# Side-chain swaps in a minibinder against an ArpU family regulator

The target was an ArpU family phage packaging/lysis transcriptional regulator from Enterococcaceae.

Target sequence: MKTKELLLEVDQIETKKKARLVLNQYRRWQRIAGRPAVDIKSPIITDMPKNDSVFNQVEKRVIERVNAEVERDKIIRALAALSLVNRQILYFTYCDIEKRSNLWIGNVIGFSDKNIEKLKSRALLEFAEAYQGGILVVLKK

Starting binder sequence: QKSAPEILWDIFLAEIRIAVLKFRLKRLKEAGSKNSEKVIKEIKKKIKKEKKKKKELKKKYEEKRKQ

Predicted complex (target, then binder):
């Protein structure tokens, strides 16, 4: 067994890429999770469906919402493990309704836009380490 | 009703709102506060309200964590 393989460095570029892919899904998961589970409380309930295809559609929507909640919560738990500043940077970048520029984020939290880019890079690496036990961390070959 | 991770997220959202309100306050003061005095008071009031809400949420989180 090679000792060198046990001491492989983190591939920062690929690790950040995977972190961005996960974080880019946050807004989608939040939209799905925020949907009503079923629309059976609508006025048309008087035509209570008697066929399995309607009940299967209701069940599918519930499953999609639960799955989206789970995926969103995985992201939230990883964000909670970050420092406040790094969490704020990733929140404004990936989770807020609007995508905020580095300049805007810096103005809000008190850093230059150049410092925000450096901090964002560090925040992505920390997120990758915190997400699901480090599954996003890529090691150099 | 809310889980501990959900309460932590609410605390963080309160922190986010405070940061944005403080930024708005700073910009109003820098742009000249001649006609902004009422808006500045309203923003300061909102900041106090969010800080109180955050304190209550932290207390709720600690109670939930003990369970």
């Amino acid at each position: 067994m090679k000792t060198k393989e046990l001491l492989l460095e983190v591939d920062q570029i690929e690790t950040k890429k995977k972190a961005r892919l996960v974080l880019n899904q946050y807004r989608r998961w939040q939209r799905i999770a925020g949907r009503p589970a079923v629309d059976i409380k609508s006025p048309i309930i008087t035509d209570m469906p008697k066929n399995d295809s309607v009940f299967n559609q209701v069940e599918k929507r519930v499953i999609e919402r639960v799955n989206a909640e789970v995926e969103r919560d995985k992201i939230i738990r990883a964000l909670a493990a970050l420092s406040l500043v790094n969490r704020q940077i990733l929140y404004f970048t990936y989770c807020d309704i609007e995508k905020r520029s580095n300049l805007w984020i810096g103005n809000v939290i008190g850093f230059s836009d150049k410092n925000i880019e450096k901090l964002k890079s560090r925040a992505l690496l920390e997120f990758a380490e915190a997400y699901q036990g480090g599954i996003l961390v890529v090691l150099k070959k | 009703q809310k889980s501990a991770p959900e309460i932590l997220w609410d605390i963080f959202l309160a922190e986010i709102r405070i940061a944005v309100l403080k930024f708005r306050l700073k910009r109003l003061k820098e742009a000249g506060s001649k006609n902004s005095e009422k808006v500045i008071k309203e923003i300061k009031k909102k900041i106090k309200k969010e800080k109180k809400k955050k304190k209550e949420l932290k207390k709720k989180y600690e109670e939930k964590r003990k369970q």

All structures and binding effects described here were predicted from modelled interfaces, and none was measured.

1. The first variant put tryptophan in place of Phe12, which lay in the binder's first helix against target Leu84, Arg87, Gln88 and Tyr91. Predicted binding went down relative to the parent, the best design so far and here the starting sequence. The variant could not be placed reliably on the target. The larger ring may have been a poor fit, and phenylalanine was kept.

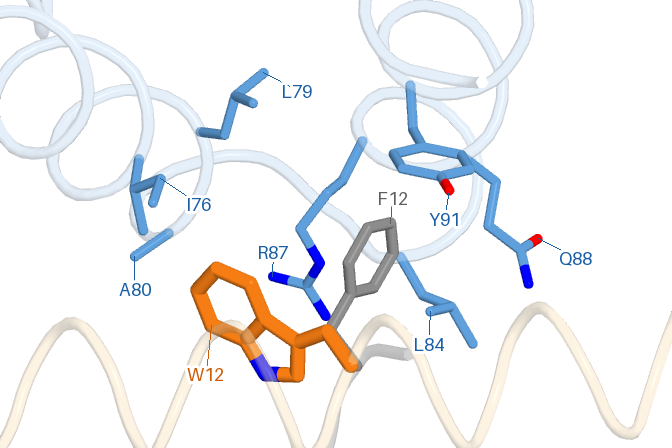
Tryptophan in place of Phe12 near target Leu84, Arg87, Gln88 and Tyr91, with the old side chain gray, the new one orange and target residues blue. These views use one predicted model apiece and draw its polar contacts as dashes; only those that persist from model to model count as bonds in the text.

2. Valine replaced Trp9, aspartate Phe12 and isoleucine Ala19, all in the first helix. Trp9 had rested on target Ile76, Leu79 and Tyr91, Phe12 had lain beside it, and Ala19 had grazed target Gln88 and Val108. These swaps probably lowered affinity, according to the model. No dependable arrangement emerged. Losing two aromatic rings and bringing a charge to a largely nonpolar surface were plausible costs.

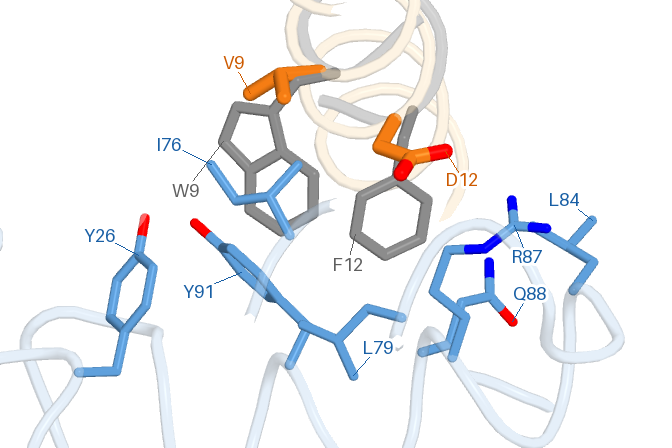
Aspartate in place of Phe12 and valine in place of Trp9, overlaid on the parent's pose near target Ile76, Leu79, Arg87 and Tyr91.

3. Tyrosine took the place of Trp9 against target Ile76, Leu79 and Tyr91. With it came phenylalanine for Glu15, which had brushed target Leu84, Arg87 and Gln88, and leucine for the lightly touching Ala19. The modelled complex was weaker. Its geometry was too uncertain to show which swap was responsible.

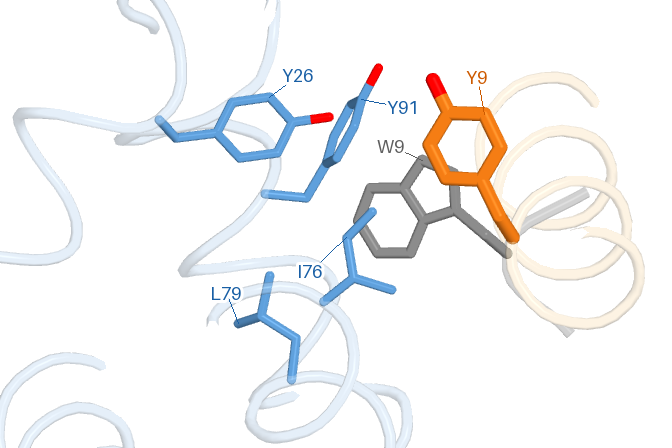
Tyrosine in place of Trp9, overlaid on the parent's pose near target Tyr26, Ile76, Leu79 and Tyr91.

4. Valine replaced Pro5, which sat near the start of the first helix and had no lasting contact with the target. The binder was predicted to bind better, and this variant became the parent. Val5 lay against target Arg77. An arginine has a hydrocarbon stem beneath its charged tip, which may have given valine a useful nonpolar surface.

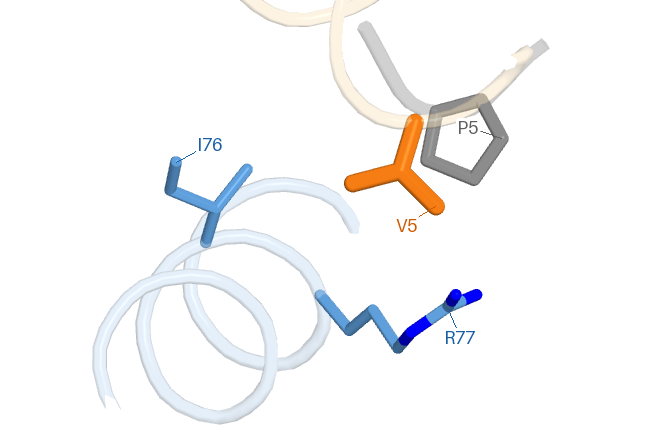
Valine in place of Pro5 beside target Ile76 and Arg77.

5. Phenylalanine replaced Val5, tyrosine Leu13 and threonine Phe23. Along the first helix, the old residues had touched target Arg77, Tyr91 and the Asn107–Val108 pair, respectively. Predicted binding fell sharply. The variant had no clear position on the target, so crowding by the new rings could not be distinguished from loss of the ring at 23.

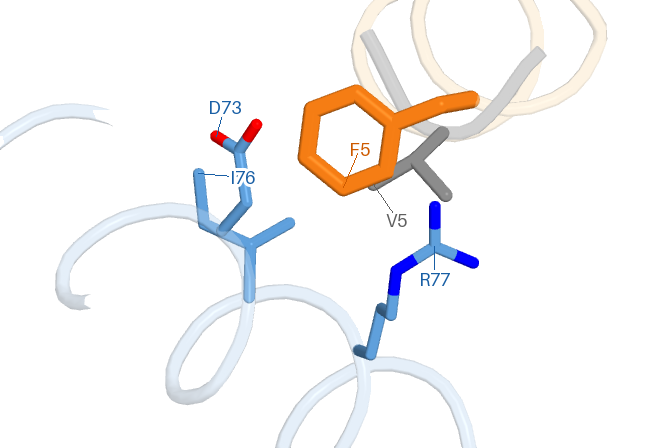
Phenylalanine in place of Val5 near target Asp73, Ile76 and Arg77.

6. Valine replaced Ile16, which in the parent met target Gln88, Tyr91 and Phe92 midway along the first helix. The model suggested essentially unaltered affinity, and the parent was retained. Val16 kept the aromatic contacts but lost Gln88, while binder Val20 reached target Trp104. Isoleucine's extra carbon apparently mattered little.

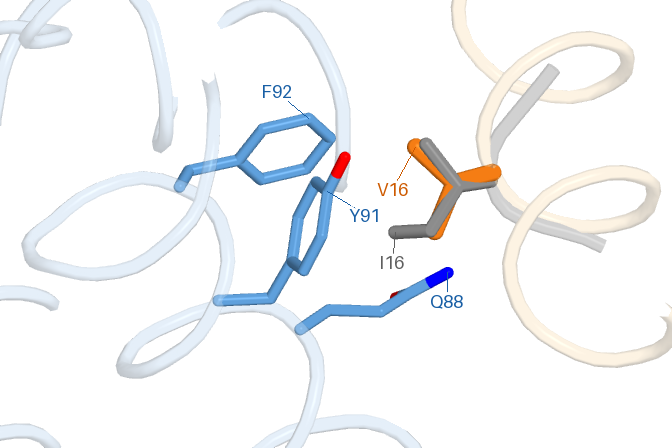
Valine in place of Ile16 beside target Gln88, Tyr91 and Phe92.

7. Phenylalanine alone was put in place of Leu13, which had leaned on target Tyr91. The computed complex was much weaker. No trustworthy pose was found, but a rigid ring beside Tyr91 may have been hard to accommodate. That reading also fitted the tyrosine at this position in variant 5.

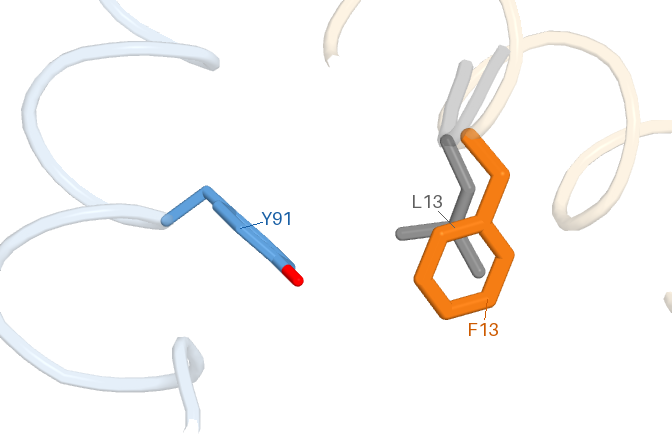
Phenylalanine in place of Leu13 next to target Tyr91.

8. Alanine replaced Val5, asparagine Glu6 and glutamine Leu13. Val5 had touched target Arg77 and Leu13 target Tyr91, whereas Glu6 had no regular partner. The binder was expected to bind less well. Ala5 met target Asp73, and Asn6 and Gln13 formed hydrogen bonds to target Arg72 and Tyr91. Binder Leu8 gained Ile76 and Ala80, Phe12 traded Leu84 and Gln88 for Ile76, and Trp9 lost Leu79. The new hydrogen bonds perhaps did not repay the packing given up, since polar groups must shed water to pair.

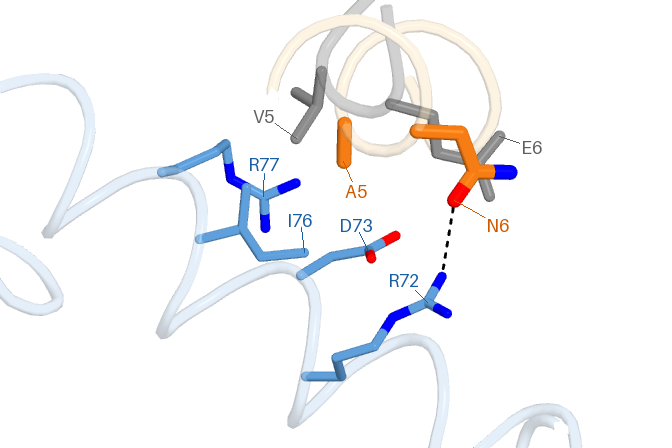
Alanine in place of Val5 and asparagine in place of Glu6 near target Arg72, Asp73, Ile76 and Arg77.

9. Leucine replaced Val5, the residue lying against target Arg77. Predicted binding went up, and this variant became the parent. Leu5 kept the Arg77 contact, and binder Val20 touched target Trp104, although that had also occurred without benefit in variant 6. Leucine's longer reach and greater preference for helices were possible explanations.

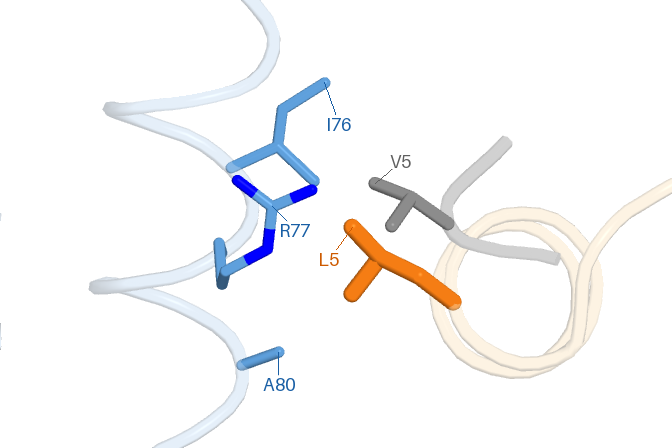
Leucine in place of Val5 near target Ile76, Arg77 and Ala80.

10. Isoleucine replaced both Leu8 and Phe23, and serine replaced Val20. Leu8 had made no persistent contact, but Val20 had covered target Phe92 and Trp104, and Phe23 had covered Asn107 and Val108. In the model, affinity dropped steeply. The binding geometry was unresolved. Smaller side chains at 20 and 23 may have left this hydrophobic patch poorly covered.

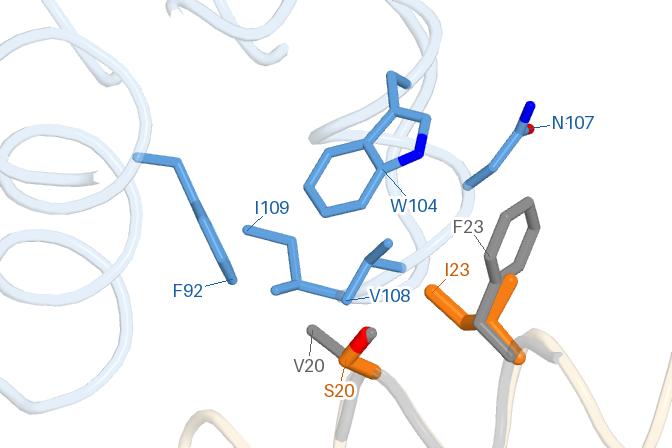
Isoleucine in place of Phe23 and serine in place of Val20, overlaid on the parent's pose near target Phe92, Trp104, Asn107 and Val108.

11. Arginine alone replaced Trp9, whose ring had lain on target Ile76, Leu79 and Tyr91. The predicted complex was far weaker, and tryptophan was kept. The variant found no convincing placement. With this parent's other side chains around it, a flexible, charged residue apparently could not make up for the broad ring.

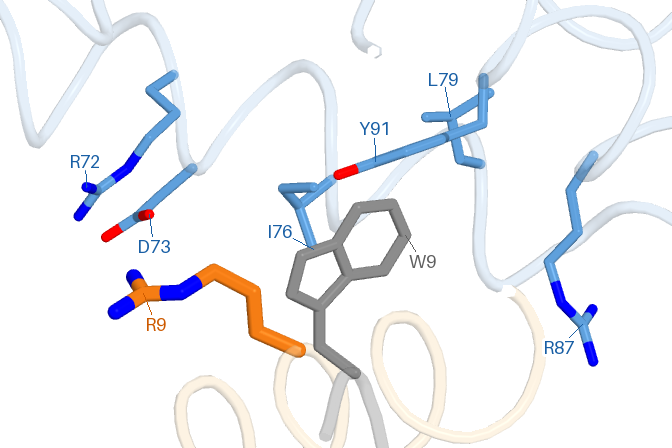
Arginine in place of Trp9 near target Arg72, Ile76, Leu79 and Tyr91.

12. Tyrosine replaced Phe23, which had rested on target Asn107 and Val108. Arginine replaced Lys26 in the first helix and lysine replaced Val39 in the second, where neither old residue had held the target. The binder was predicted to bind better, and all three swaps passed into the new parent. Tyr23 preserved the ring's contacts, Arg26 donated a hydrogen bond to the backbone of target Asn107, and Lys39 remained unengaged. Arginine suits backbone carbonyls near the end of a helix, so that bond was a plausible contributor, though no swap was tested alone.

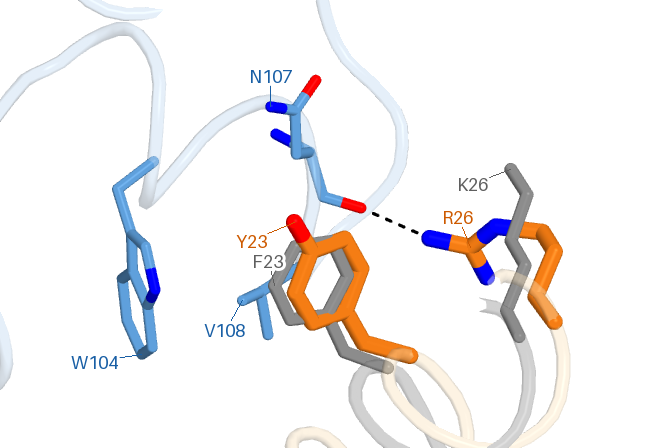
Tyrosine in place of Phe23 and arginine in place of Lys26 near target Trp104, Asn107 and Val108.

13. Phenylalanine replaced Trp9, alanine Ile16 and leucine Ala19. Trp9 had spanned target Ile76, Leu79 and Tyr91, Ile16 had met Gln88, Tyr91 and Phe92, and Ala19 had skimmed Gln88 and Val108. Computed binding went down a long way. Phe9 retained only Ile76, Ala16 kept Tyr91 and Phe92, and Leu19 reached Phe92, Val108 and Ile109. Binder Phe12 shifted from Leu84 and Gln88 to Leu79 and Ala80, Glu15 formed a salt bridge with target Arg87, and Leu13 lost Tyr91. The gains may have been outweighed by thinner packing around Tyr91.

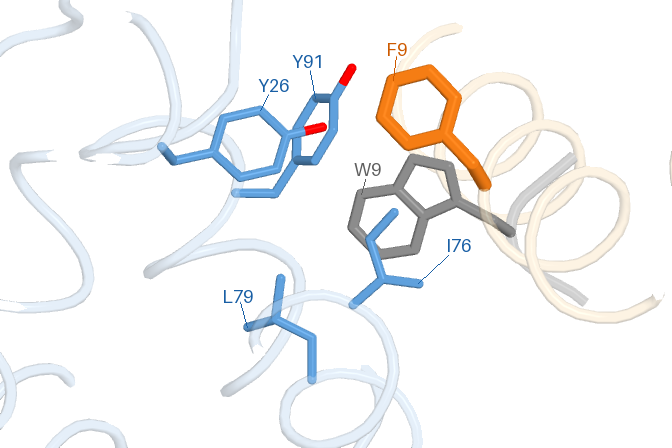
Phenylalanine in place of Trp9 near target Tyr26, Ile76, Leu79 and Tyr91.

14. Methionine replaced Glu15, alanine replaced Tyr23, and lysine returned in place of Arg26. Glu15 had been at the fringe of target Leu84, Arg87 and Gln88, while Tyr23 packed against Asn107 and Val108 and Arg26 bonded to the Asn107 backbone. Affinity was probably much lower, by the model's estimate. No reliable complex was obtained. Removing the ring and the arginine together may have released this end of the helix.

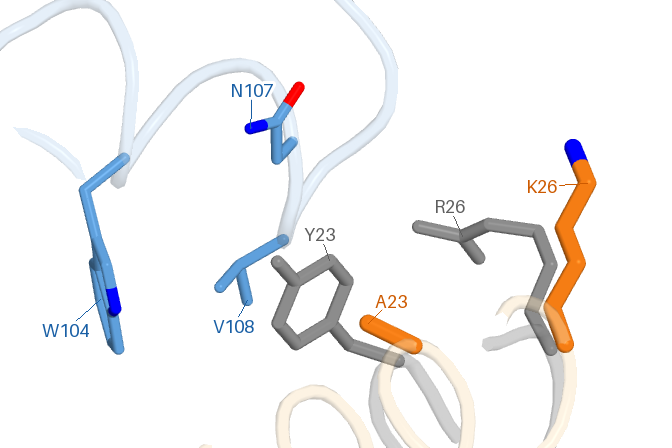
Alanine in place of Tyr23 and lysine in place of Arg26 near target Trp104, Asn107 and Val108.

15. Valine replaced Ile16, glutamate Val20 and isoleucine Tyr23. The old side chains had formed a strip across target Gln88, Tyr91, Phe92, Asn107 and Val108. The modelled complex was much weaker. Its pose was uncertain, but Val16 had been tolerated in variant 6, which pointed toward the charge beside Phe92, the missing ring at 23, or both.

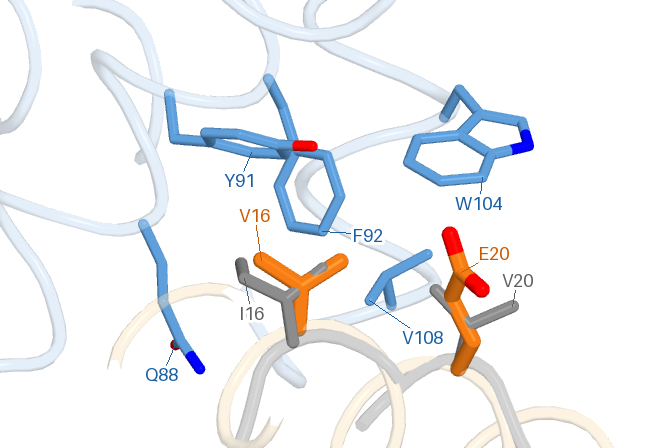
Valine in place of Ile16 and glutamate in place of Val20, overlaid on the parent's pose near target Tyr91, Phe92 and Trp104.

16. Methionine replaced Leu5, phenylalanine Leu13 and isoleucine Val20. In this parent Leu5 had touched target Asp73, Ile76 and Arg77, Leu13 had touched Tyr91, and Val20 had touched Phe92. The binder was expected to bind far less well. Met5 and Ile20 kept their partners, but Phe13 only grazed Tyr91. Binder Trp9 lost Leu79 and Tyr91, and Phe12 lost Leu84, although Glu15 engaged Leu84, Arg87 and Gln88. Given variant 7, Phe13 was the likeliest cause, perhaps by disturbing its neighbours' packing.

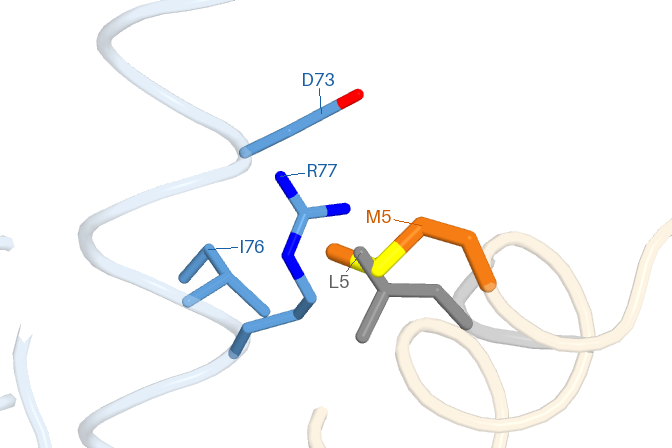
Methionine in place of Leu5 near target Asp73, Ile76 and Arg77.

17. Arginine replaced Trp9, lysine Leu13 and alanine Ile16. All three old residues had touched target Tyr91, with Trp9 also on Ile76 and Leu79, and Ile16 on Gln88 and Phe92. Predicted binding went up, and the swaps were kept. Arg9 hydrogen-bonded to target Gln30 and lay along Ile76 and Arg72, despite the latter's like charge. Lys13 hardly reached Tyr91, while Ala16 still met Tyr91 and Phe92. Binder Leu8 gained Ile76, and Phe12 moved from Leu84 and Gln88 onto Ile76 and Leu79. Arg9 and Ala16 had each appeared in much poorer variants, so their value evidently depended on context. Together, the swaps may have let the helix reseat with Phe12 covering surface vacated by tryptophan, although similar shifts in variants 8 and 13 had not sufficed.

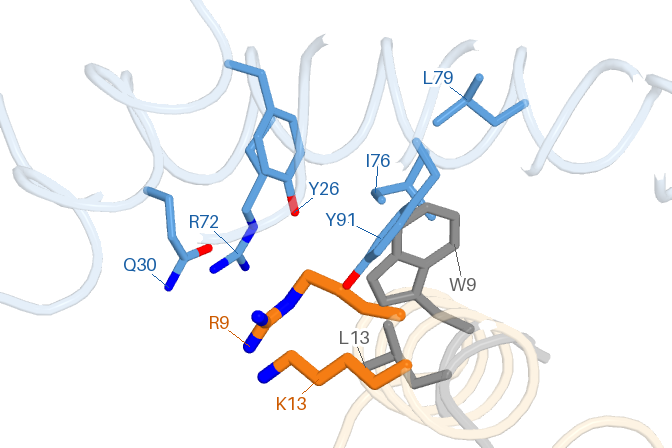
Arginine in place of Trp9 and lysine in place of Leu13 near target Gln30, Arg72, Ile76, Leu79 and Tyr91.

Variant 17 was the best design overall, with a confidently modelled interface and far better predicted binding than the starting binder. It carried the swaps to Leu5, Arg9, Lys13, Ala16, Tyr23, Arg26 and Lys39.

Final binder sequence: QKSALEILRDIFKAEARIAVLKYRLRRLKEAGSKNSEKKIKEIKKKIKKEKKKKKELKKKYEEKRKQ

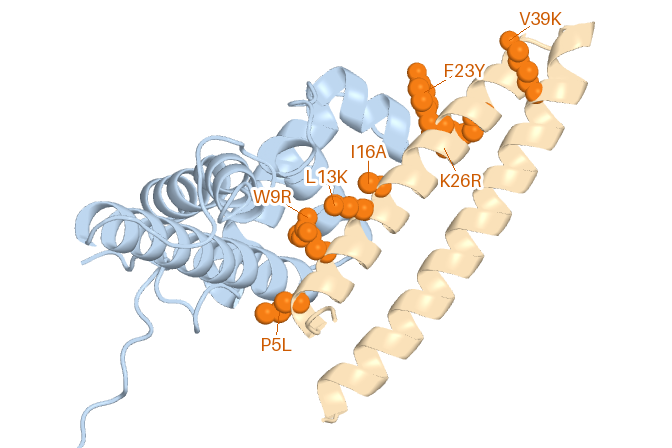
The final complex, with the target pale blue, the binder pale orange and side chains that differ from the start shown as orange spheres.

The predictions favored a single helix presenting a mostly nonpolar face to this target. At one end, leucine was preferred at binder position 5 against target Asp73 and Arg77, with Leu8 on Ile76 and Ala80. At the centre, phenylalanine at 12 covered target Ile76, Leu79, Ala80, Arg87 and Tyr91. Small nonpolar residues at 16, 19 and 20 suited the aromatic surface of target Tyr91, Phe92 and Trp104, and an aromatic ring at 23 suited Asn107 and Val108.

Polar contacts bordered this strip in the best model. Binder Arg26 bonded to the backbone of target Asn107 and Val108, and Glu15 paired with target Arg87, though that salt bridge also appeared in poorer variants. Position 9 favored tryptophan, except when arginine, reaching target Gln30, arrived with Lys13 and Ala16 in a parent already carrying Tyr23 and Arg26.

The predictions argued most directly against an aromatic ring at 13, tryptophan at 12 and arginine introduced alone at 9. Aspartate at 12, polar residues at 20 and loss of the ring at 23 were also disfavored, but were seen only alongside other swaps.